# Nanobody swaps against a FYVE-type domain-containing protein

The target is a FYVE-type domain-containing protein from Pancrustacea.

Target sequence: MSILKESARPDYWTPDEECINCSNCDKPFDTESSRTSSEPTSGFKVGSVHHCRSCGGGVCDNCSQGRQRVPHKGWDHPVRICDKCST

Starting nanobody, numbered sequentially along the chain: EVQLVESGGGLVQPGGSLRLSCAASGFTFSNYHMSWVRQAPGKGLEWVSYISANGNYTNYADSVKGRFTISRDNSKNTLYLQMNSLRAEDTASYYCARESPNTDALDVWGQGTLVTVSS

Here is the predicted structure of the unmutated complex.
Amino acid sequence: MSILKESARPDYWTPDEECINCSNCDKPFDTESSRTSSEPTSGFKVGSVHHCRSCGGGVCDNCSQGRQRVPHKGWDHPVRICDKCST
Amino acid sequence: EVQLVESGGGLVQPGGSLRLSCAASGFTFSNYHMSWVRQAPGKGLEWVSYISANGNYTNYADSVKGRFTISRDNSKNTLYLQMNSLRAEDTASYYCARESPNTDALDVWGQGTLVTVSS
């Protein structure tokens, strides 16, 4: 297999600290500061940040349930794709 | 305890069909994306098919597309693989596997069920 498959986190991904809202649905991600003691689960938050392997954007799981190859980004196996990229 | 148990494998002639089942227990099955992976004797792992937690997204390896159908029944905590038009090269141990929500890697695997396609 290609020796070019070495990175665990590609440079084109939006850094996690910059991912405040899902880039697809705009709902805020669940942050460590929002989970301080006794805070009830918010129905408007969408959980943890994931990254679309096509565009690199921060996305929630609900907006990125597709798995497809993205050969032009080096992903020769099915990887997470956001709904906007999977059109 | 988190567990996946495959069943439905066996000996079948080329052109035949089999339906594999995967029973899930110990976790909320409907929250997890799932895949089928196979391993031919003496070979590496090959991803076969994927289904999202709610069942609305599926995908297949090119080698099985049009012949295999993945499905799930979240009310029965069961994943399925319908395998049609079987070929000798489909001979493998078939595993169901759960996707980690944290890493996207497959974190829980069943024991596998053997499918042998031979005349």

All structures here are models, and every binding outcome is a prediction from them, not a measurement.

## 1. Y50R/S52G/N54D/D104E

In the binder's CDR2, Y50 hydrogen-bonds to the target's Q65 backbone, S52 lies against Q65 and N54 grazes it. D104 in CDR3 forms salt bridges with target R53 and R80. With all four swapped, computed binding goes down sharply. No reliable pose emerges, so no single swap can be blamed.

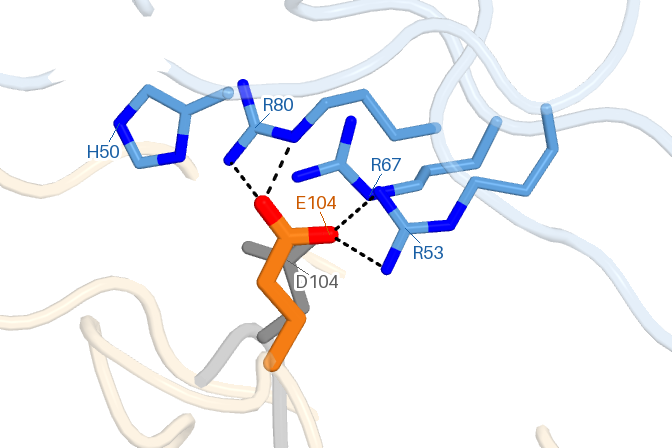
D104E near target H50, R53, R67 and R80, with the old side chain gray, the new one orange and target residues blue. The close-ups each come from a single predicted structure, whose polar contacts are dashed; the discussion ignores those that don't recur across predictions.

## 2. H33Y/S52K/Y57D/P101A

Binder H33 (CDR1) hydrogen-bonds to target D61, and Y57 (CDR2) to D83. Both join S52 against Q65, while P101 (CDR3) brushes target H50. The mutant comes out far behind in the prediction, with no dependable placement. An aspartate facing D83 could be one cause.

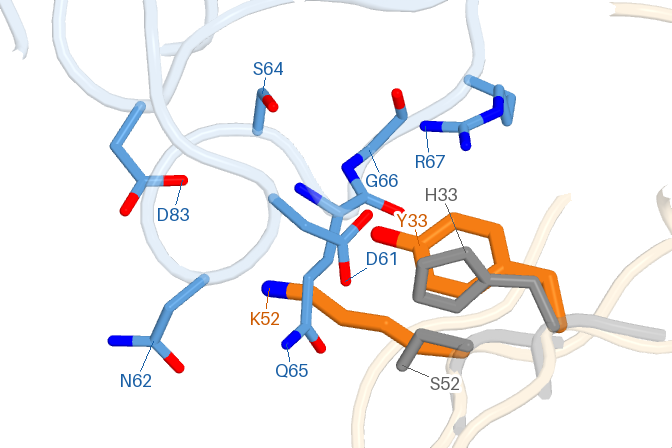
H33Y/S52K, overlaid on the earlier pose, near target D61, Q65 and D83.

## 3. S52I/N54G/N59Q/D104F

Binder S52 and N54 flank target Q65, N59 (CDR2) hydrogen-bonds to the R67 backbone, and D104 pairs with arginines. Predicted binding is much weaker and the pose is uncertain. Phenylalanine cannot form salt bridges, which may contribute.

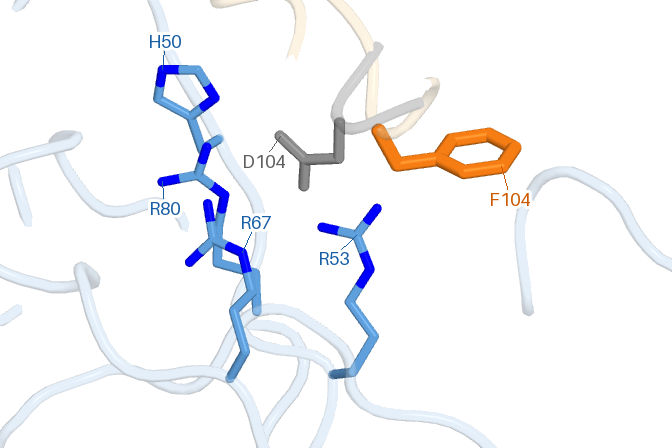
D104F, overlaid on the earlier pose, near target R53, R67 and R80.

## 4. N54F/Y57N/E99F/D104F

Binder N54 and Y57 sit by target Q65, while E99 and D104 in CDR3 pair with target R67, R53 and R80. This mutant is predicted to bind far more weakly and finds no convincing pose. Leaving the arginines without acidic partners is a plausible cause.

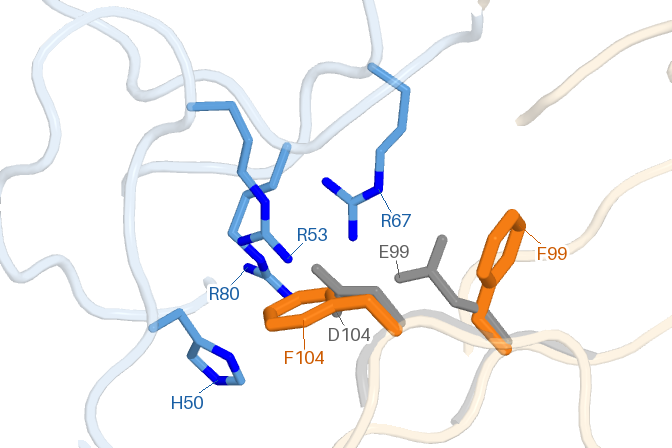
E99F/D104F, overlaid on the earlier pose, near target R53, R67 and R80.

## 5. P101Y

Binder P101 makes only glancing contact with target H50. With tyrosine there, computed binding goes up, and the mutant replaces the starting design as the running best. Y101 packs against target R35 to S38, S48, H50 and D61, and hydrogen-bonds to the S48 backbone. Binder N31 also gains contacts with target S37 to E39. The large ring probably covers surface that proline cannot reach.

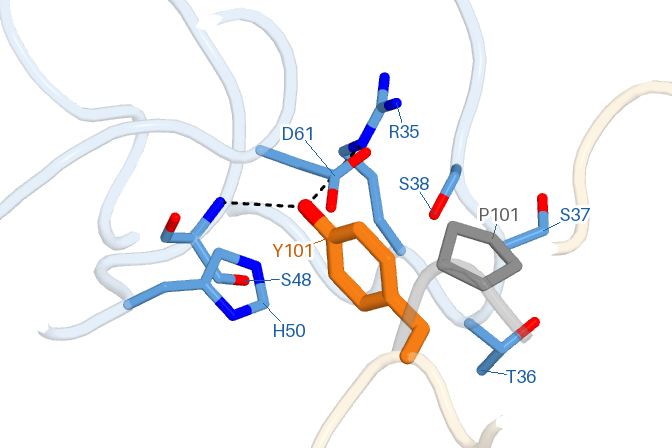
P101Y with target R35 to S38, S48, H50 and D61.

## 6. N31D/Y50R/Y101Q/D104E

Binder N31 (CDR1) meets target S37 to E39, Y50 holds Q65 and R67, Y101 covers the S48/H50 patch, and D104 pairs with arginines. Predicted binding is far weaker. The pose shifts, D31 disengages and Q101 only skims H50, although E104 keeps the salt bridges. Binder R50 retains the Q65 bond but puts a positive charge beside target R67. That repulsion and the lost ring at 101 may both count.

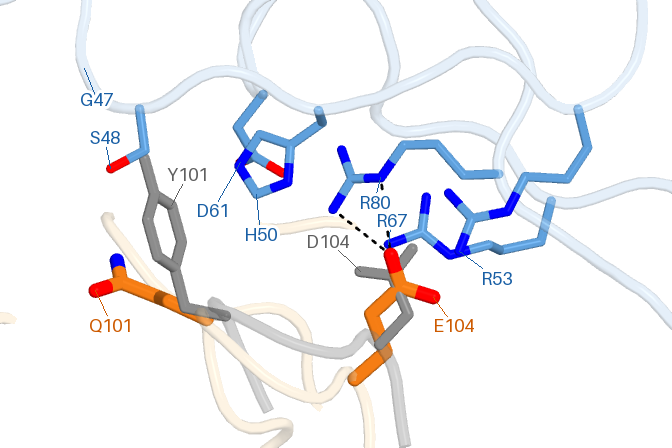
Y101Q/D104E near target S48, H50, R53 and R80.

## 7. Y32L/N54P/Y57N/D104E

Binder Y32 (CDR1) hydrogen-bonds to the target's T36 backbone, N54 grazes Q65, Y57 rests on Q65 and G66, and D104 bridges R53 and R80. The mutant falls far behind in the prediction. L32 loses contact and N57 loses G66, while P54 meets Q65 and E104 adds target L4 and H50. The losses apparently outweigh the gains.

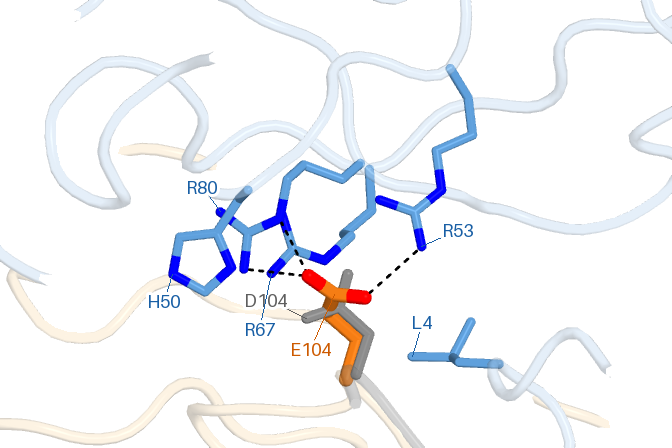
D104E with target L4, H50, R53 and R80.

## 8. Y57S

The ring of binder Y57 lies over target Q65 and G66. With serine, computed binding goes down. S57 scarcely reaches either residue, and binder N31 loses its contacts. Serine is probably too small to cover this loop.

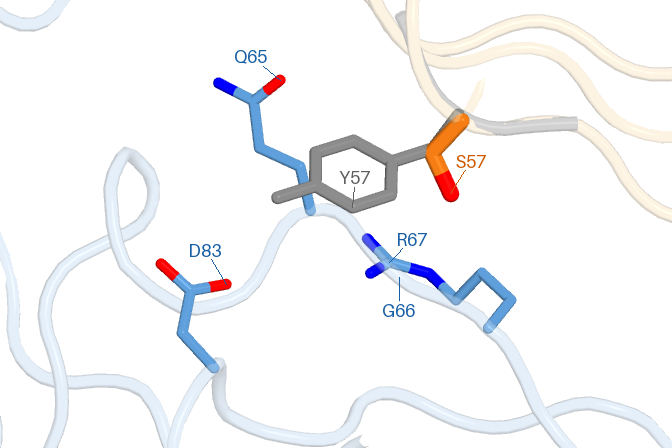
Y57S near target Q65, G66, R67 and D83.

## 9. N31E/H33F/E99Q/L106I

Binder N31 touches target S37 to E39, H33 bonds to D61, E99 pairs with R67, and L106 (CDR3) rests on M1. The mutant is predicted to bind much more weakly, with no trustworthy pose. F33 cannot make the hydrogen bond, nor Q99 the salt bridge, and either loss could matter.

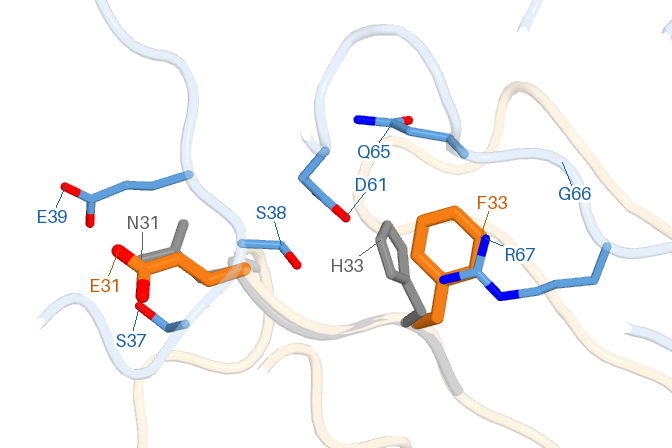
N31E/H33F, overlaid on the earlier pose, near target S38, E39, D61 and Q65.

## 10. N31E/Y57I/N59D/E99K

Binder N31 lies by target E39, Y57 covers Q65 and G66, and N59 and E99 both hold R67. Computed binding goes down steeply and the pose is unresolved. Like charges may be involved, with K99 facing R67 and E31 facing E39.

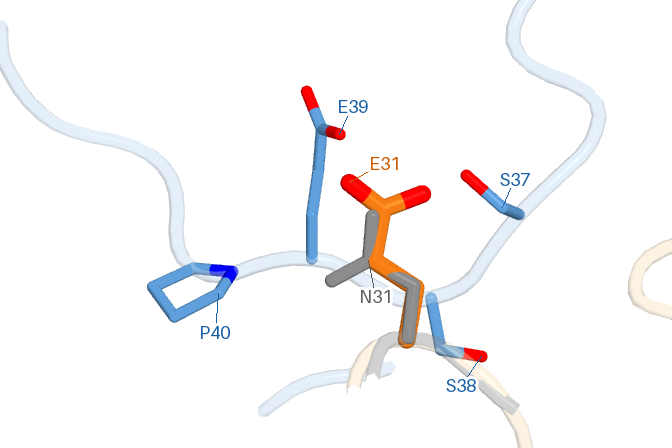
N31E, overlaid on the earlier pose, near target S37 to P40.

## 11. H33Y

Binder H33 hydrogen-bonds to target D61 and packs against D61 and Q65. With tyrosine, predicted binding is much weaker. Y33 keeps those contacts and adds R67, but the pose moves and binder N31 disengages. The contacts alone do not explain the drop, though the longer side chain may force a poorer fit.

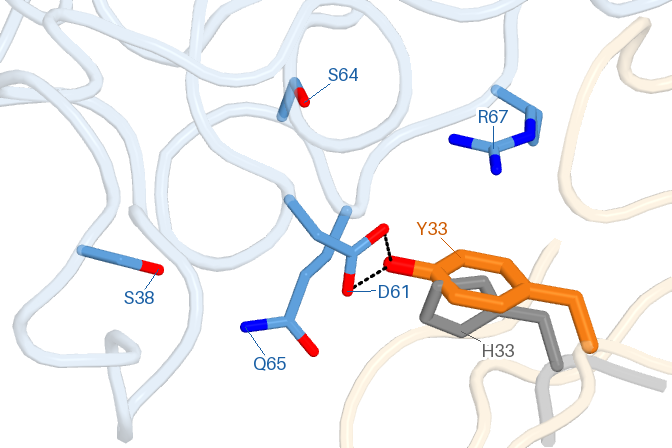
H33Y with target D61, Q65 and R67.

## 12. Y57F

Binder Y57 covers target Q65 and G66 in the running best. Removing its hydroxyl leaves computed binding about level, and the swap is not kept. F57 still packs on Q65, though not G66. Taken with Y57S, this suggests that the ring matters more than the hydroxyl.

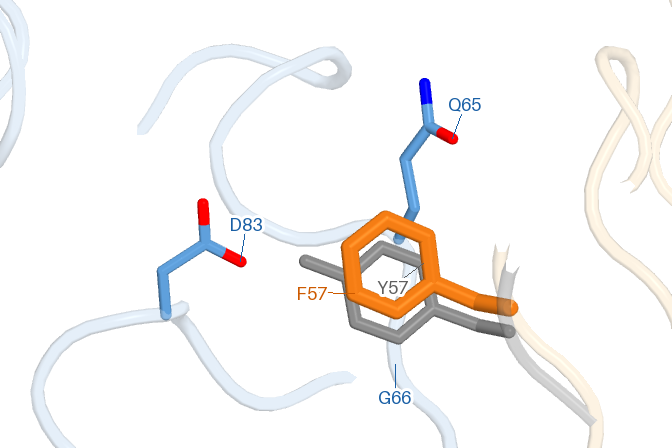
Y57F near target Q65, G66 and D83.

## 13. S30R/N54K/E99D/L106F

Binder S30 (CDR1) has no lasting contact, N54 brushes target Q65, E99 pairs with R67, and L106 meets M1. The mutant comes out far behind in the prediction and has no reliable pose. Aspartate may be too short to reach R67, but that swap is not isolated.

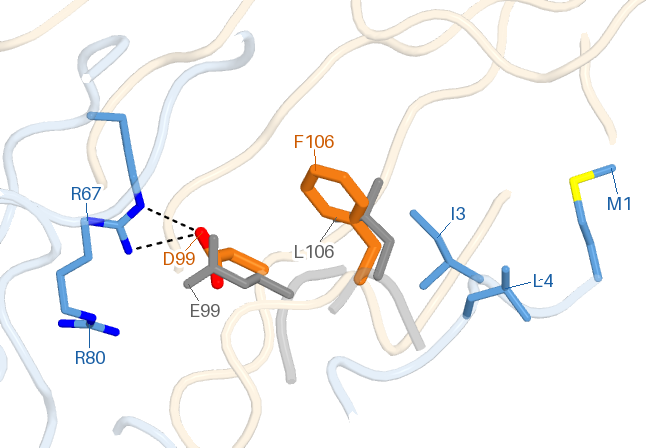
E99D/L106F near target M1, I3, L4 and R67.

## 14. N54Q

Binder N54 only grazes target Q65. Predicted binding is essentially unchanged with glutamine, and the running best stands. Q54 makes no lasting contact, while binder Y101 gains a hydrogen bond to target H50. Position 54 appears peripheral.

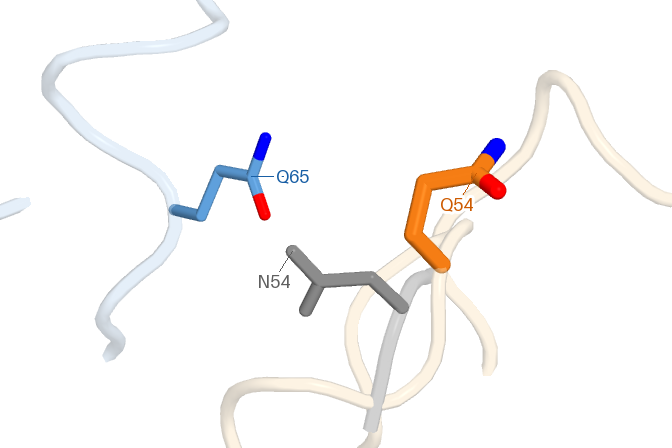
N54Q beside target Q65.

## 15. Y50L

Binder Y50 hydrogen-bonds to the target's Q65 backbone and packs against Q65 and R67. The leucine mutant is predicted to bind far more weakly. L50 still touches R67 but loses Q65, and a new bond from binder Y57 to the R67 backbone does not compensate. Leucine probably lacks both the reach and the hydrogen-bond donor needed here.

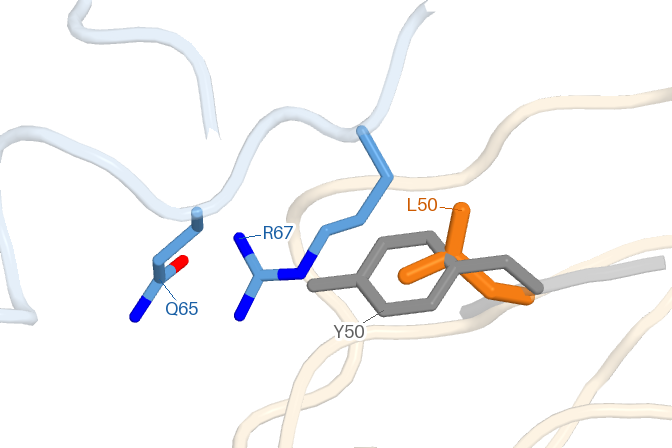
Y50L with target Q65 and R67.

## 16. Y50D

Binder Y50, which spans target Q65 and R67, now becomes aspartate. Computed binding goes down sharply, and no credible pose is found. A charge complementary to R67 seems no substitute for a ring that reaches the Q65 backbone.

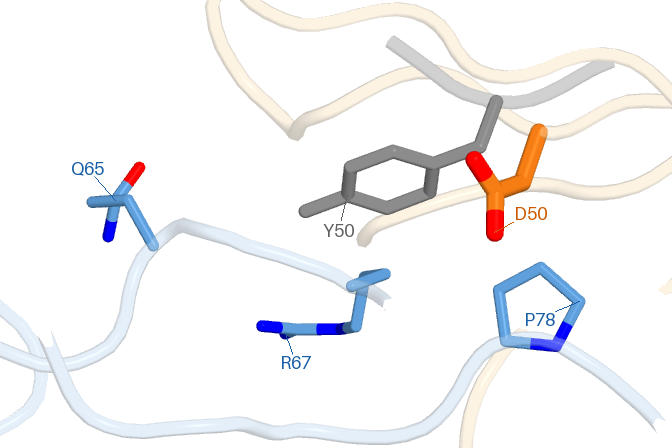
Y50D near target Q65, R67 and P78.

## 17. S30G

Binder S30 has no persistent contact with the target. The glycine mutant comes out about even in the prediction and is not carried forward. G30 also stays clear, which suggests that this side chain contributes little. Elsewhere, binder Y57 trades packing on target Q65 for a hydrogen bond to Q68.

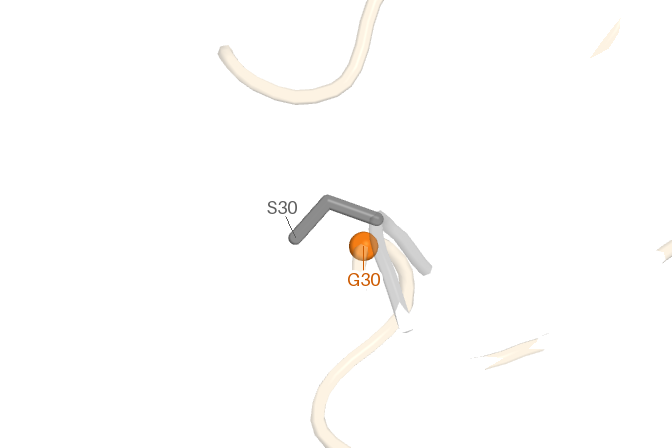
S30G, with no target residue close enough to draw.

## 18. A53R/Y57H/N102Y/A105E

In CDR2, binder A53 brushes target S38, and Y57 covers Q65 and G66. In CDR3, N102 and A105 graze target R35 and L4, respectively. Predicted binding is stronger, and this mutant becomes the running best.

Binder R53 forms a salt bridge with target D61 and a hydrogen bond to N62, while H57 preserves the ring packing. Y102 and E105 only skim target S48 and S2. The new salt bridge is a plausible source of the gain, but no swap is tested alone. Binder N31 loses its contacts, so they appear dispensable.

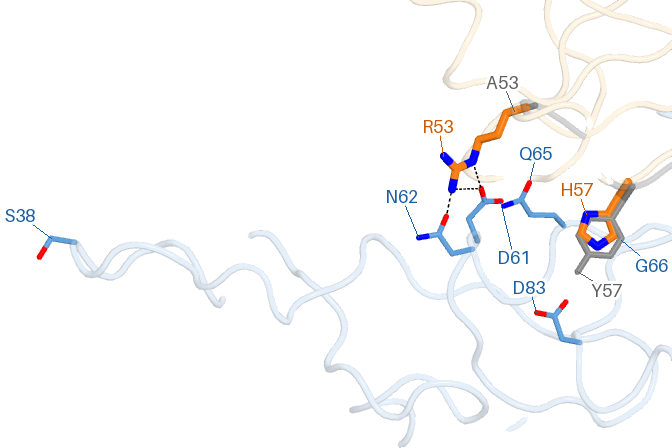
A53R/Y57H with target D61, N62, Q65 and G66.

## 19. S100D

Binder S100 in CDR3 has no stable contact with the target. With aspartate, computed binding stays about the same, and the swap is not kept. D100 does not engage either. Binder Y102 settles against target S48 and D104 gains a salt bridge to R67, without evident benefit.

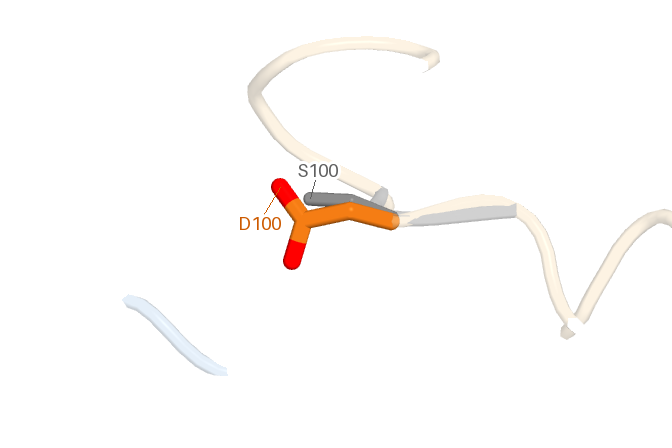
S100D, with no target residue near enough to draw.

## The final design and what the target favors

The best design overall is mutant 18, which carries A53R/Y57H/P101Y/N102Y/A105E relative to the start. It is predicted to bind far more tightly than the starting nanobody, and its modeled interface is moderately confident.

Final sequence: EVQLVESGGGLVQPGGSLRLSCAASGFTFSNYHMSWVRQAPGKGLEWVSYISRNGNHTNYADSVKGRFTISRDNSKNTLYLQMNSLRAEDTASYYCARESYYTDELDVWGQGTLVTVSS

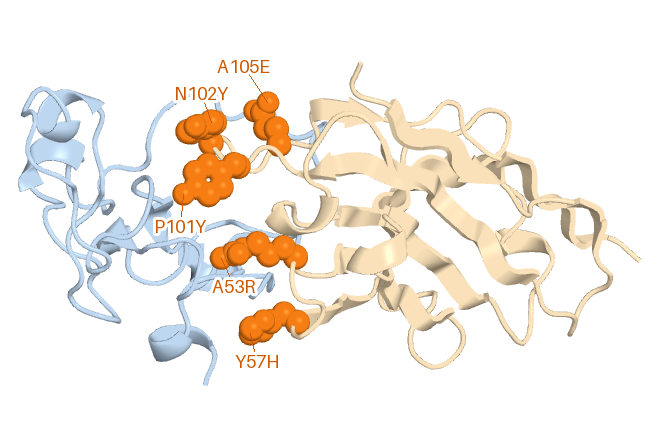
The final complex, with the target pale blue, the binder pale orange and side chains that differ from the start as orange spheres.

The predictions favor aromatic rings at three binder positions: tyrosine at 101 against target S48, H50 and D61, tyrosine at 50 reaching the Q65 backbone, and tyrosine, phenylalanine or histidine at 57 over Q65. Binder S52 and N59 also hold the Q65 to R67 loop, while framework L45 and W47 pack against target I3, M1 and P78.

They also favor matched charges, with binder E99 facing target R67 and D104 facing target R53 and R80. Target D61 is met by histidine at 33 and arginine at 53. The case for the charged residues rests on modeled contacts and combined swaps.

The predictions argue against tyrosine at 33, leucine or aspartate at 50 and serine at 57, and less directly against a positive charge beside target R67. The single swaps tried at 30, 54 and 100 make little difference.